The starting design is a 64-residue minibinder that lies against a helical patch of its target, a cullin family profile domain-containing protein from flowering plants (Mesangiospermae).

Target sequence: MTLSVLWALASIAPLIATAERKLLERHIPTILDKGFMMLMDGHRIKDLQRMYSLFSRVNALESLRQAISSYIRRTEQSIVMDEEKDKDMVSSLLEFKASLDSILEESFSKNEAFCNTIKDSFEHLINLRQNRPAELIAKFLDEKLRDGNKGTSEEELEGTLDKVLVLFRFIQGKDVFEALYKKDLAKRLLLGKSASIDAEKSMISKLKTECGS

Starting design: SLSPGERRDSDRQFKIRFFQDALAVYIREVRANRAAGLGESPDNRYNRRMVIILRRLIARLEAQ

Backbone model:
Amino acid sequence: MTLSVLWALASIAPLIATAERKLLERHIPTILDKGFMMLMDGHRIKDLQRMYSLFSRVNALESLRQAISSYIRRTEQSIVMDEEKDKDMVSSLLEFKASLDSILEESFSKNEAFCNTIKDSFEHLINLRQNRPAELIAKFLDEKLRDGNKGTSEEELEGTLDKVLVLFRFIQGKDVFEALYKKDLAKRLLLGKSASIDAEKSMISKLKTECGS
Amino acid sequence: SLSPGERRDSDRQFKIRFFQDALAVYIREVRANRAAGLGESPDNRYNRRMVIILRRLIARLEAQ
């Protein structure tokens, strides 16, 4: 390849990159509004990783961060505010949080701004209904600690307790949760319905650590 | 690690401590409901029954 050909290619490369950037920037809202939601709902780790890399190259990560916030708002608000789904709210929140954490780690390189956005958005939205999430989390925990759940291994049960603590950290109704938890635990012990005394001791220890007293 | 006897004693002490904590919750709710004019509500009648049950249970466990 001659020097004049190399010079010609070098002269148009910035323009081609600029044109591609401007085309992408013009369509960012459409890509995020339709493409992003489907990739998140489908748990499309590789495609999300490619989107993150592309948006990083064109300095559009703030737009992607805002799309994450909007996605969490739509999804979690649907989970929390639909009273007909109350029986499934806790399981749905746990699944959603696990999905977000996996995507943050595997697709978004644990980007700090994205991590903070996920944390802040999740905390805000779980608290849109006063006390009801706290009540449902306490109910979910009671069901997992009852003897009807004895077929679950101690390891699996401890994993469930840790997941409940994740939600506990976000709720504002901690006093409502703790009052219900204490009453429910008293009933389990009184009626001989506890699946595991060791799990009961473990959960109290975990809650004391979270509350500092 | 723990012998069966040590295990039973540990579980008993755990139950006593936790029943005392639960008793405090029920007493607080009984007082709050009374102050709010709900002293004779079905929920508060249940709370008063739980106070009686928990006091008896704690005394029984302490006597073992």

Helix 1 of the binder supplies most of the interface. At one end, R7 forms a salt bridge with target D198, while S10 and D11 meet target K201 through a hydrogen bond and a salt bridge. In the middle, F14, F18 and F19 cover a largely nonpolar stretch that includes target L185, A186, L189 and I204. Farther along, V25, Y26 and E29 gather around target K183. From helix 2, Y46 reaches target K187 and I53 rests on target L190. All structures and effects on binding come from computational prediction, and none is measured.

The first mutant, F19→L in helix 1, is predicted to diminish binding. Leucine keeps the phenylalanine's contacts with target A186 and L189, but neighbouring contacts shift: among others, binder K15 gains target L189 and binder F18 loses target A186. The larger ring probably covers this nonpolar surface more fully. The starting sequence remains the working design.

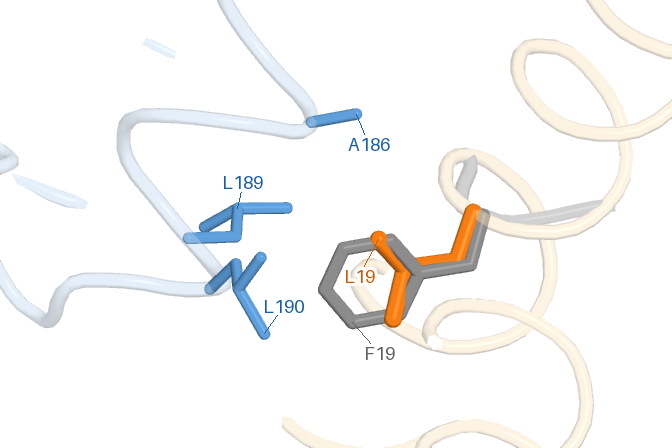
F19→L beside target A186, L189 and L190, with the old side chain in gray, the new one in orange and target residues in blue. Here and below, any dashes link polar atoms that lie close in one sampled model; the discussion ignores those that don't recur across predictions.

With L57→E in helix 2, predicted affinity rises. The leucine only grazes target L190, whereas the glutamate lies against it, and binder F19 now reaches L190 too. Glutamate forms no salt bridge here, so the benefit may come from a closer fit around L190. The change joins the working design.

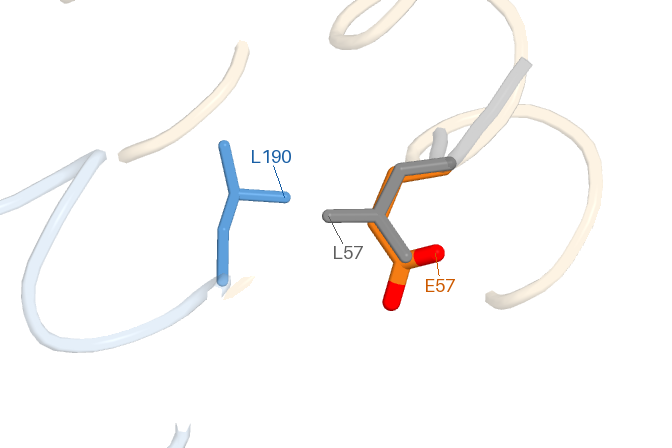
L57→E next to target L190.

Changing the same position again, E57→V, leaves predicted binding about the same. Valine sits against target L190 as glutamate does, which suggests that negative charge is not the reason glutamate outperforms leucine. E57 stays.

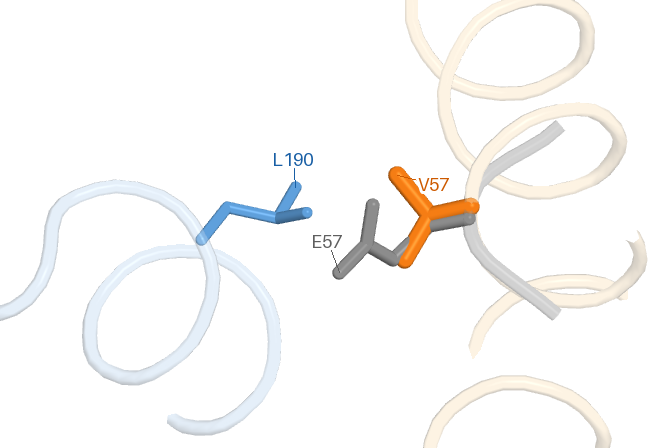
E57→V next to target L190.

The L54→I change in helix 2 is predicted to stabilize the complex. Leucine rests on target L190, while isoleucine only brushes A186 and L190. Elsewhere, binder F18 gains target L189 and binder V25 loses target A179. The branched isoleucine may alter how the helices settle, but the contacts offer no clear explanation. I54 is carried forward with E57.

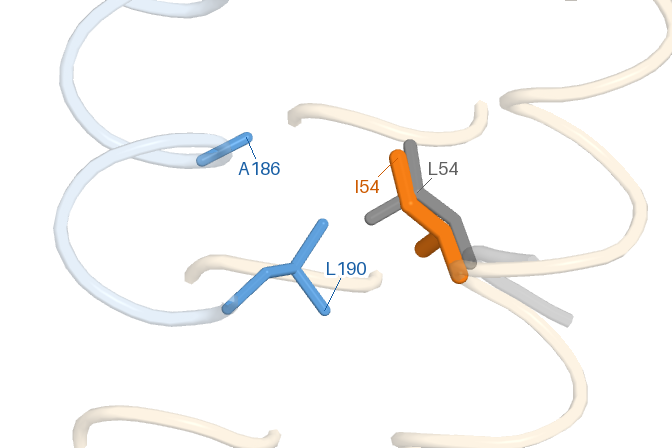
L54→I near target A186 and L190.

Predicted affinity increases with F18→A, in the middle of helix 1. The phenylalanine touches target K182, L185, A186, L189 and I204, and alanine retains only L185. Meanwhile binder D21 comes against target K182 and binder V25 regains target A179. Binder D11 loses its contact with target I197, but also its proximity to the like-charged D198. One reading is that the ring, despite its many neighbours, keeps the rest of the helix from seating well. A18 enters the working design.

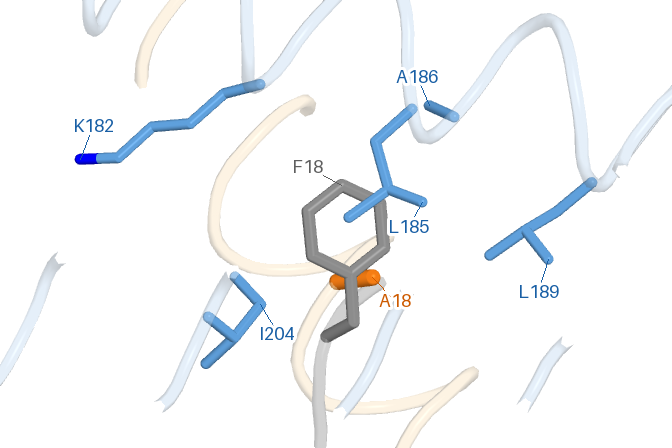
F18→A among target K182, L185, A186, L189 and I204.

The R45→K mutant shows essentially unchanged predicted binding. Neither side chain at this helix 2 position makes lasting contact with the target, and both are positively charged, so the interface has little reason to respond. The working design keeps R45.

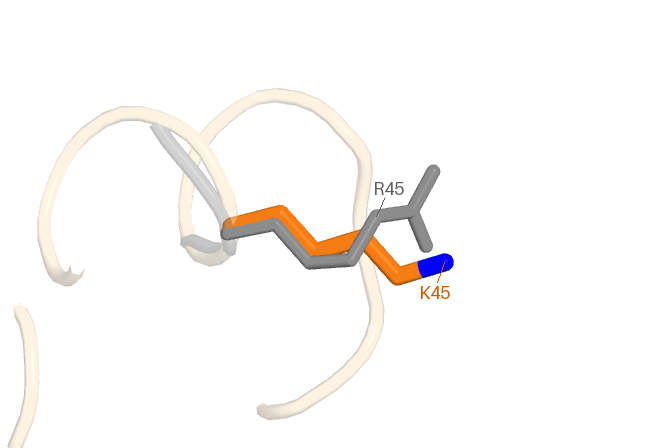
R45→K, with no target residue close enough to be drawn.

Predicted affinity holds about level with I53→E in helix 2. Isoleucine lies against target L190, and glutamate hardly reaches it. That nonpolar contact appears dispensable, perhaps because binder F19 and E57 also cover L190. I53 is retained.

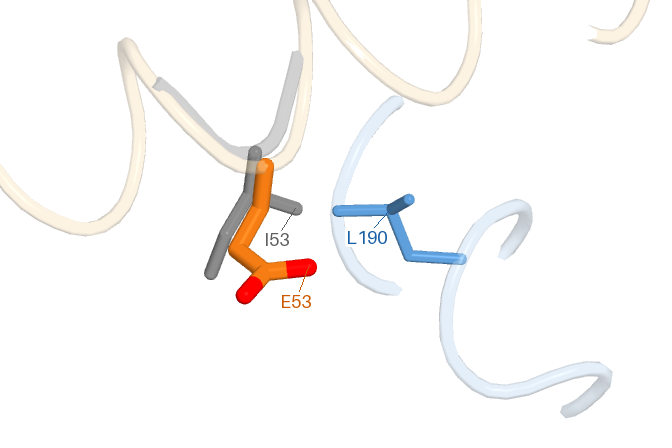
I53→E beside target L190.

In helix 1, S10→E makes no appreciable difference to predicted binding. Serine's hydrogen bond to target K201 gives way to a salt bridge and side-chain contact with the same lysine. Binder D11 already pairs with K201, so another acid may add little once the cost of shedding water is paid. S10 stays.

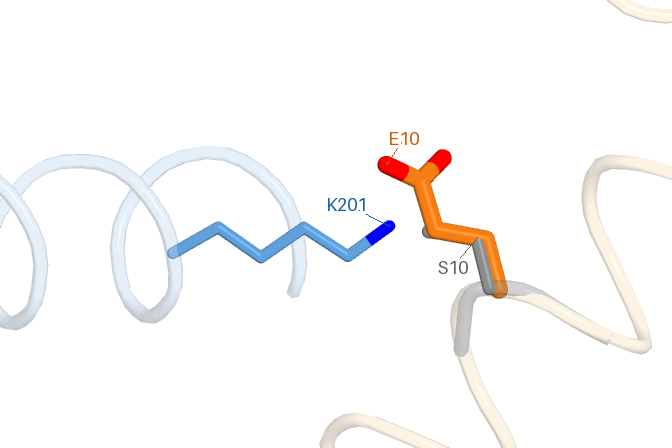
S10→E facing target K201.

The M50→Y change in helix 2 is predicted neither to stabilize nor to destabilize the complex. Methionine skims target K187 and L190, whereas tyrosine settles against both, and binder Y46 gains a hydrogen bond to K187. The contacts do not explain why this fuller fit brings no benefit. M50 is kept.

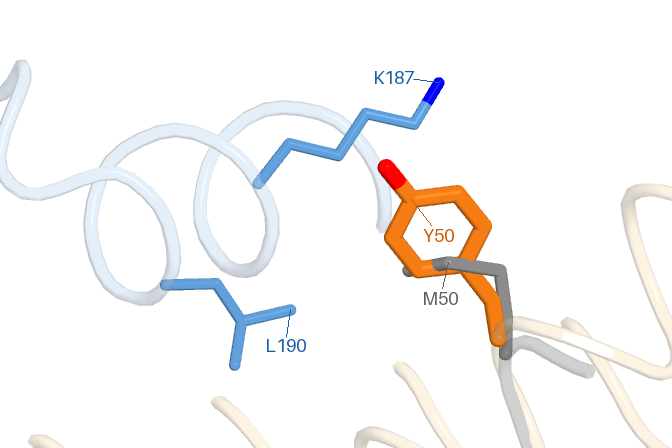
M50→Y alongside target K187 and L190.

With E29→W in helix 1, predicted affinity is about the same. Tryptophan still touches target K183 and adds L180, but the glutamate's salt bridge to K183 disappears, as does binder V25's contact with that lysine. The gains and losses plausibly cancel. The working design retains E29.

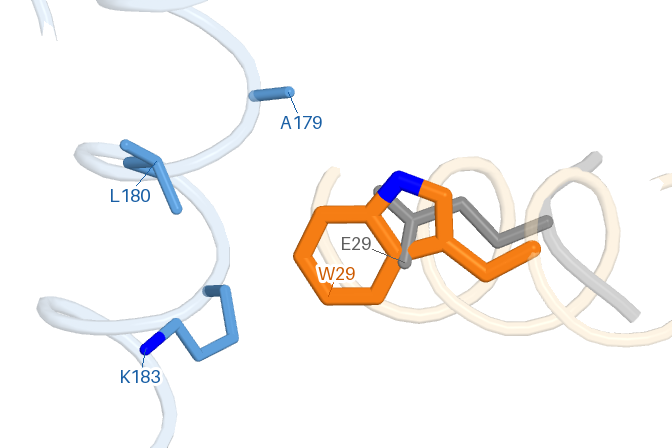
E29→W near target A179, L180 and K183.

The F14→L mutant leaves predicted binding effectively unchanged. At this helix 1 position, leucine preserves the ring's contacts with target K201 and I204 and gives up E200. A medium-sized nonpolar side chain seems sufficient here, though it offers no advantage, and F14 remains.

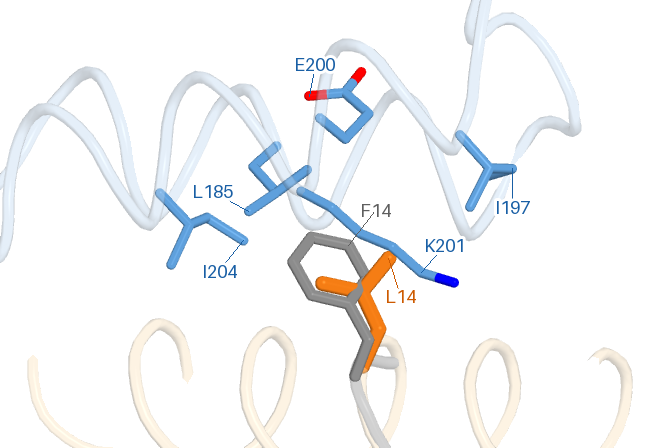
F14→L among target L185, I197, E200, K201 and I204.

Predicted affinity neither rises nor falls appreciably with V25→I in helix 1. Both residues lie against target A179, K182 and K183. Binder D11 picks up target I197 and binder F14 picks up target L185, but the extra carbon itself finds no new partner. Either branched side chain seems to fit, and V25 is kept.

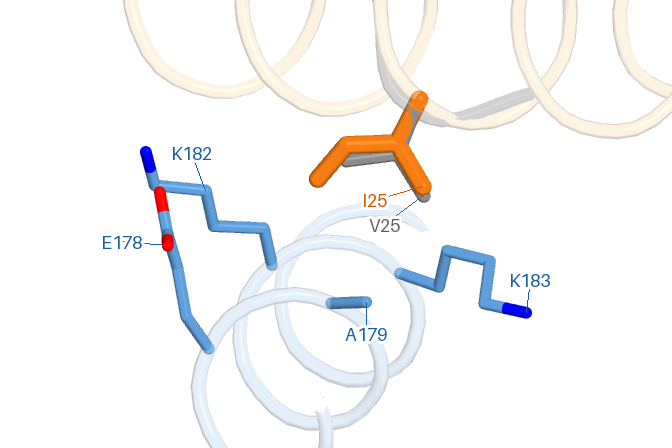
V25→I beside target E178, A179, K182 and K183.

Restoring the original helix 2 residue with I54→L leaves predicted binding about where it is. Both side chains now make only glancing contact with target A186 and L190, and binder F14 gains target L185. Isoleucine's earlier advantage comes with F18 present, so it may depend on that ring and fade with A18. I54 stays in the working design.

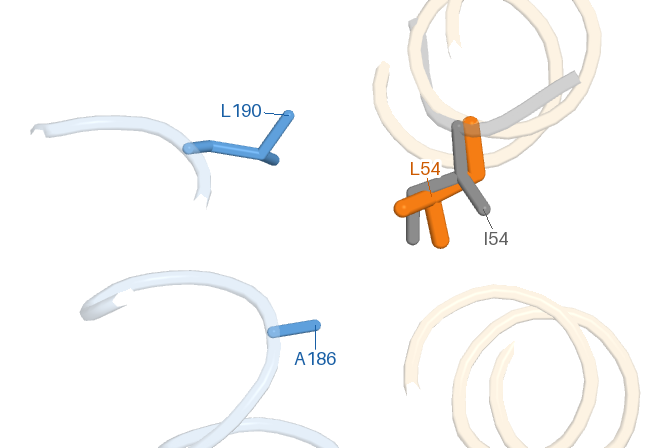
I54→L near target A186 and L190.

The I53→V change has no clear effect on predicted affinity. The shorter valine maintains the contact with target L190. Together with the glutamate mutant, this suggests that binder position 53 tolerates differences in both size and polarity. The change is not adopted.

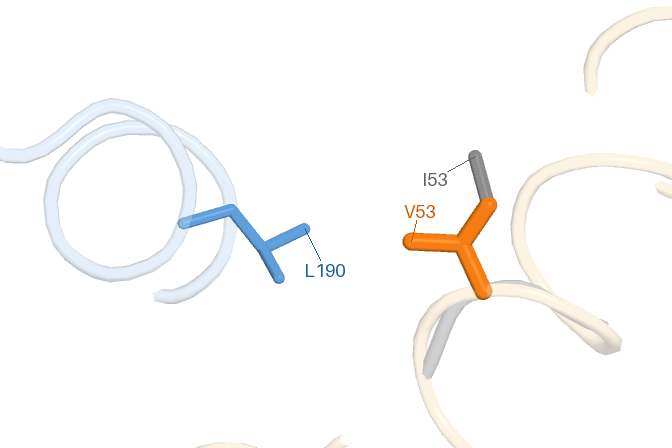
I53→V beside target L190.

With E57→D, predicted binding is largely unchanged. Aspartate still reaches target L190, and binder F14 gains target L185. Since both aspartate and valine match glutamate, neither its length nor its charge seems essential, and leucine may simply fit poorly in the starting design. E57 is retained.

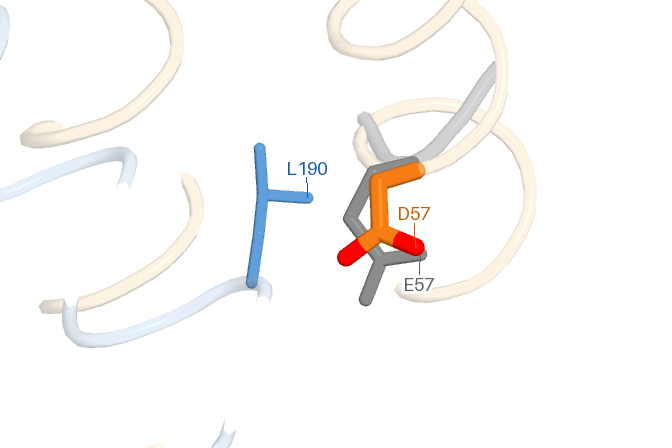
E57→D next to target L190.

The best design overall combines L57→E, L54→I and F18→A. Its predicted binding is greatly improved over the start, and its interface is modelled with confidence.

Final design: SLSPGERRDSDRQFKIRAFQDALAVYIREVRANRAAGLGESPDNRYNRRMVIIIRREIARLEAQ

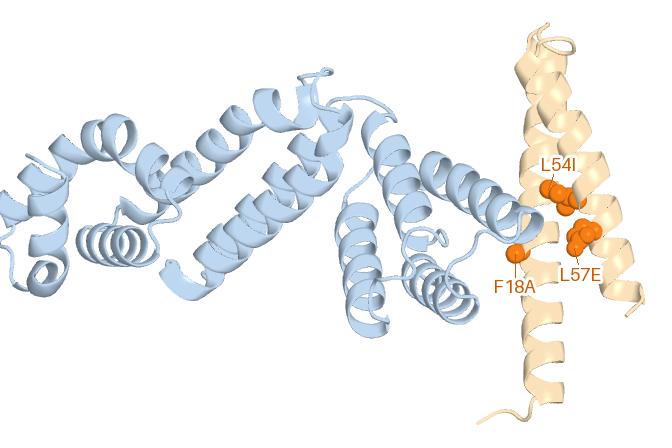
The whole final complex, with the target in pale blue, the binder in pale orange and the changed side chains A18, I54 and E57 as orange spheres.

For this target, the predictions favor a helix with a small side chain beside a large one at its centre: alanine at binder position 18 against target L185, and phenylalanine at 19 across target A186, L189 and L190. Nonpolar residues flank them, with phenylalanine or leucine serving at 14 and valine or isoleucine at 25. Charged residues line both ends, as binder R7, D11 and E29 pair with target D198, K201 and K183, respectively. R7 and D11 are untested, while tryptophan can stand in for E29.

On helix 2, binder positions 53 and 57 border target L190. Position 53 accepts isoleucine, valine or glutamate, and 57 accepts glutamate, aspartate or valine. Either isoleucine or leucine serves at 54 once A18 is present. The predictions argue against phenylalanine at 18 and leucine at 19 or 57, and they give no reason to enlarge positions 10, 25 or 50 merely to add contacts.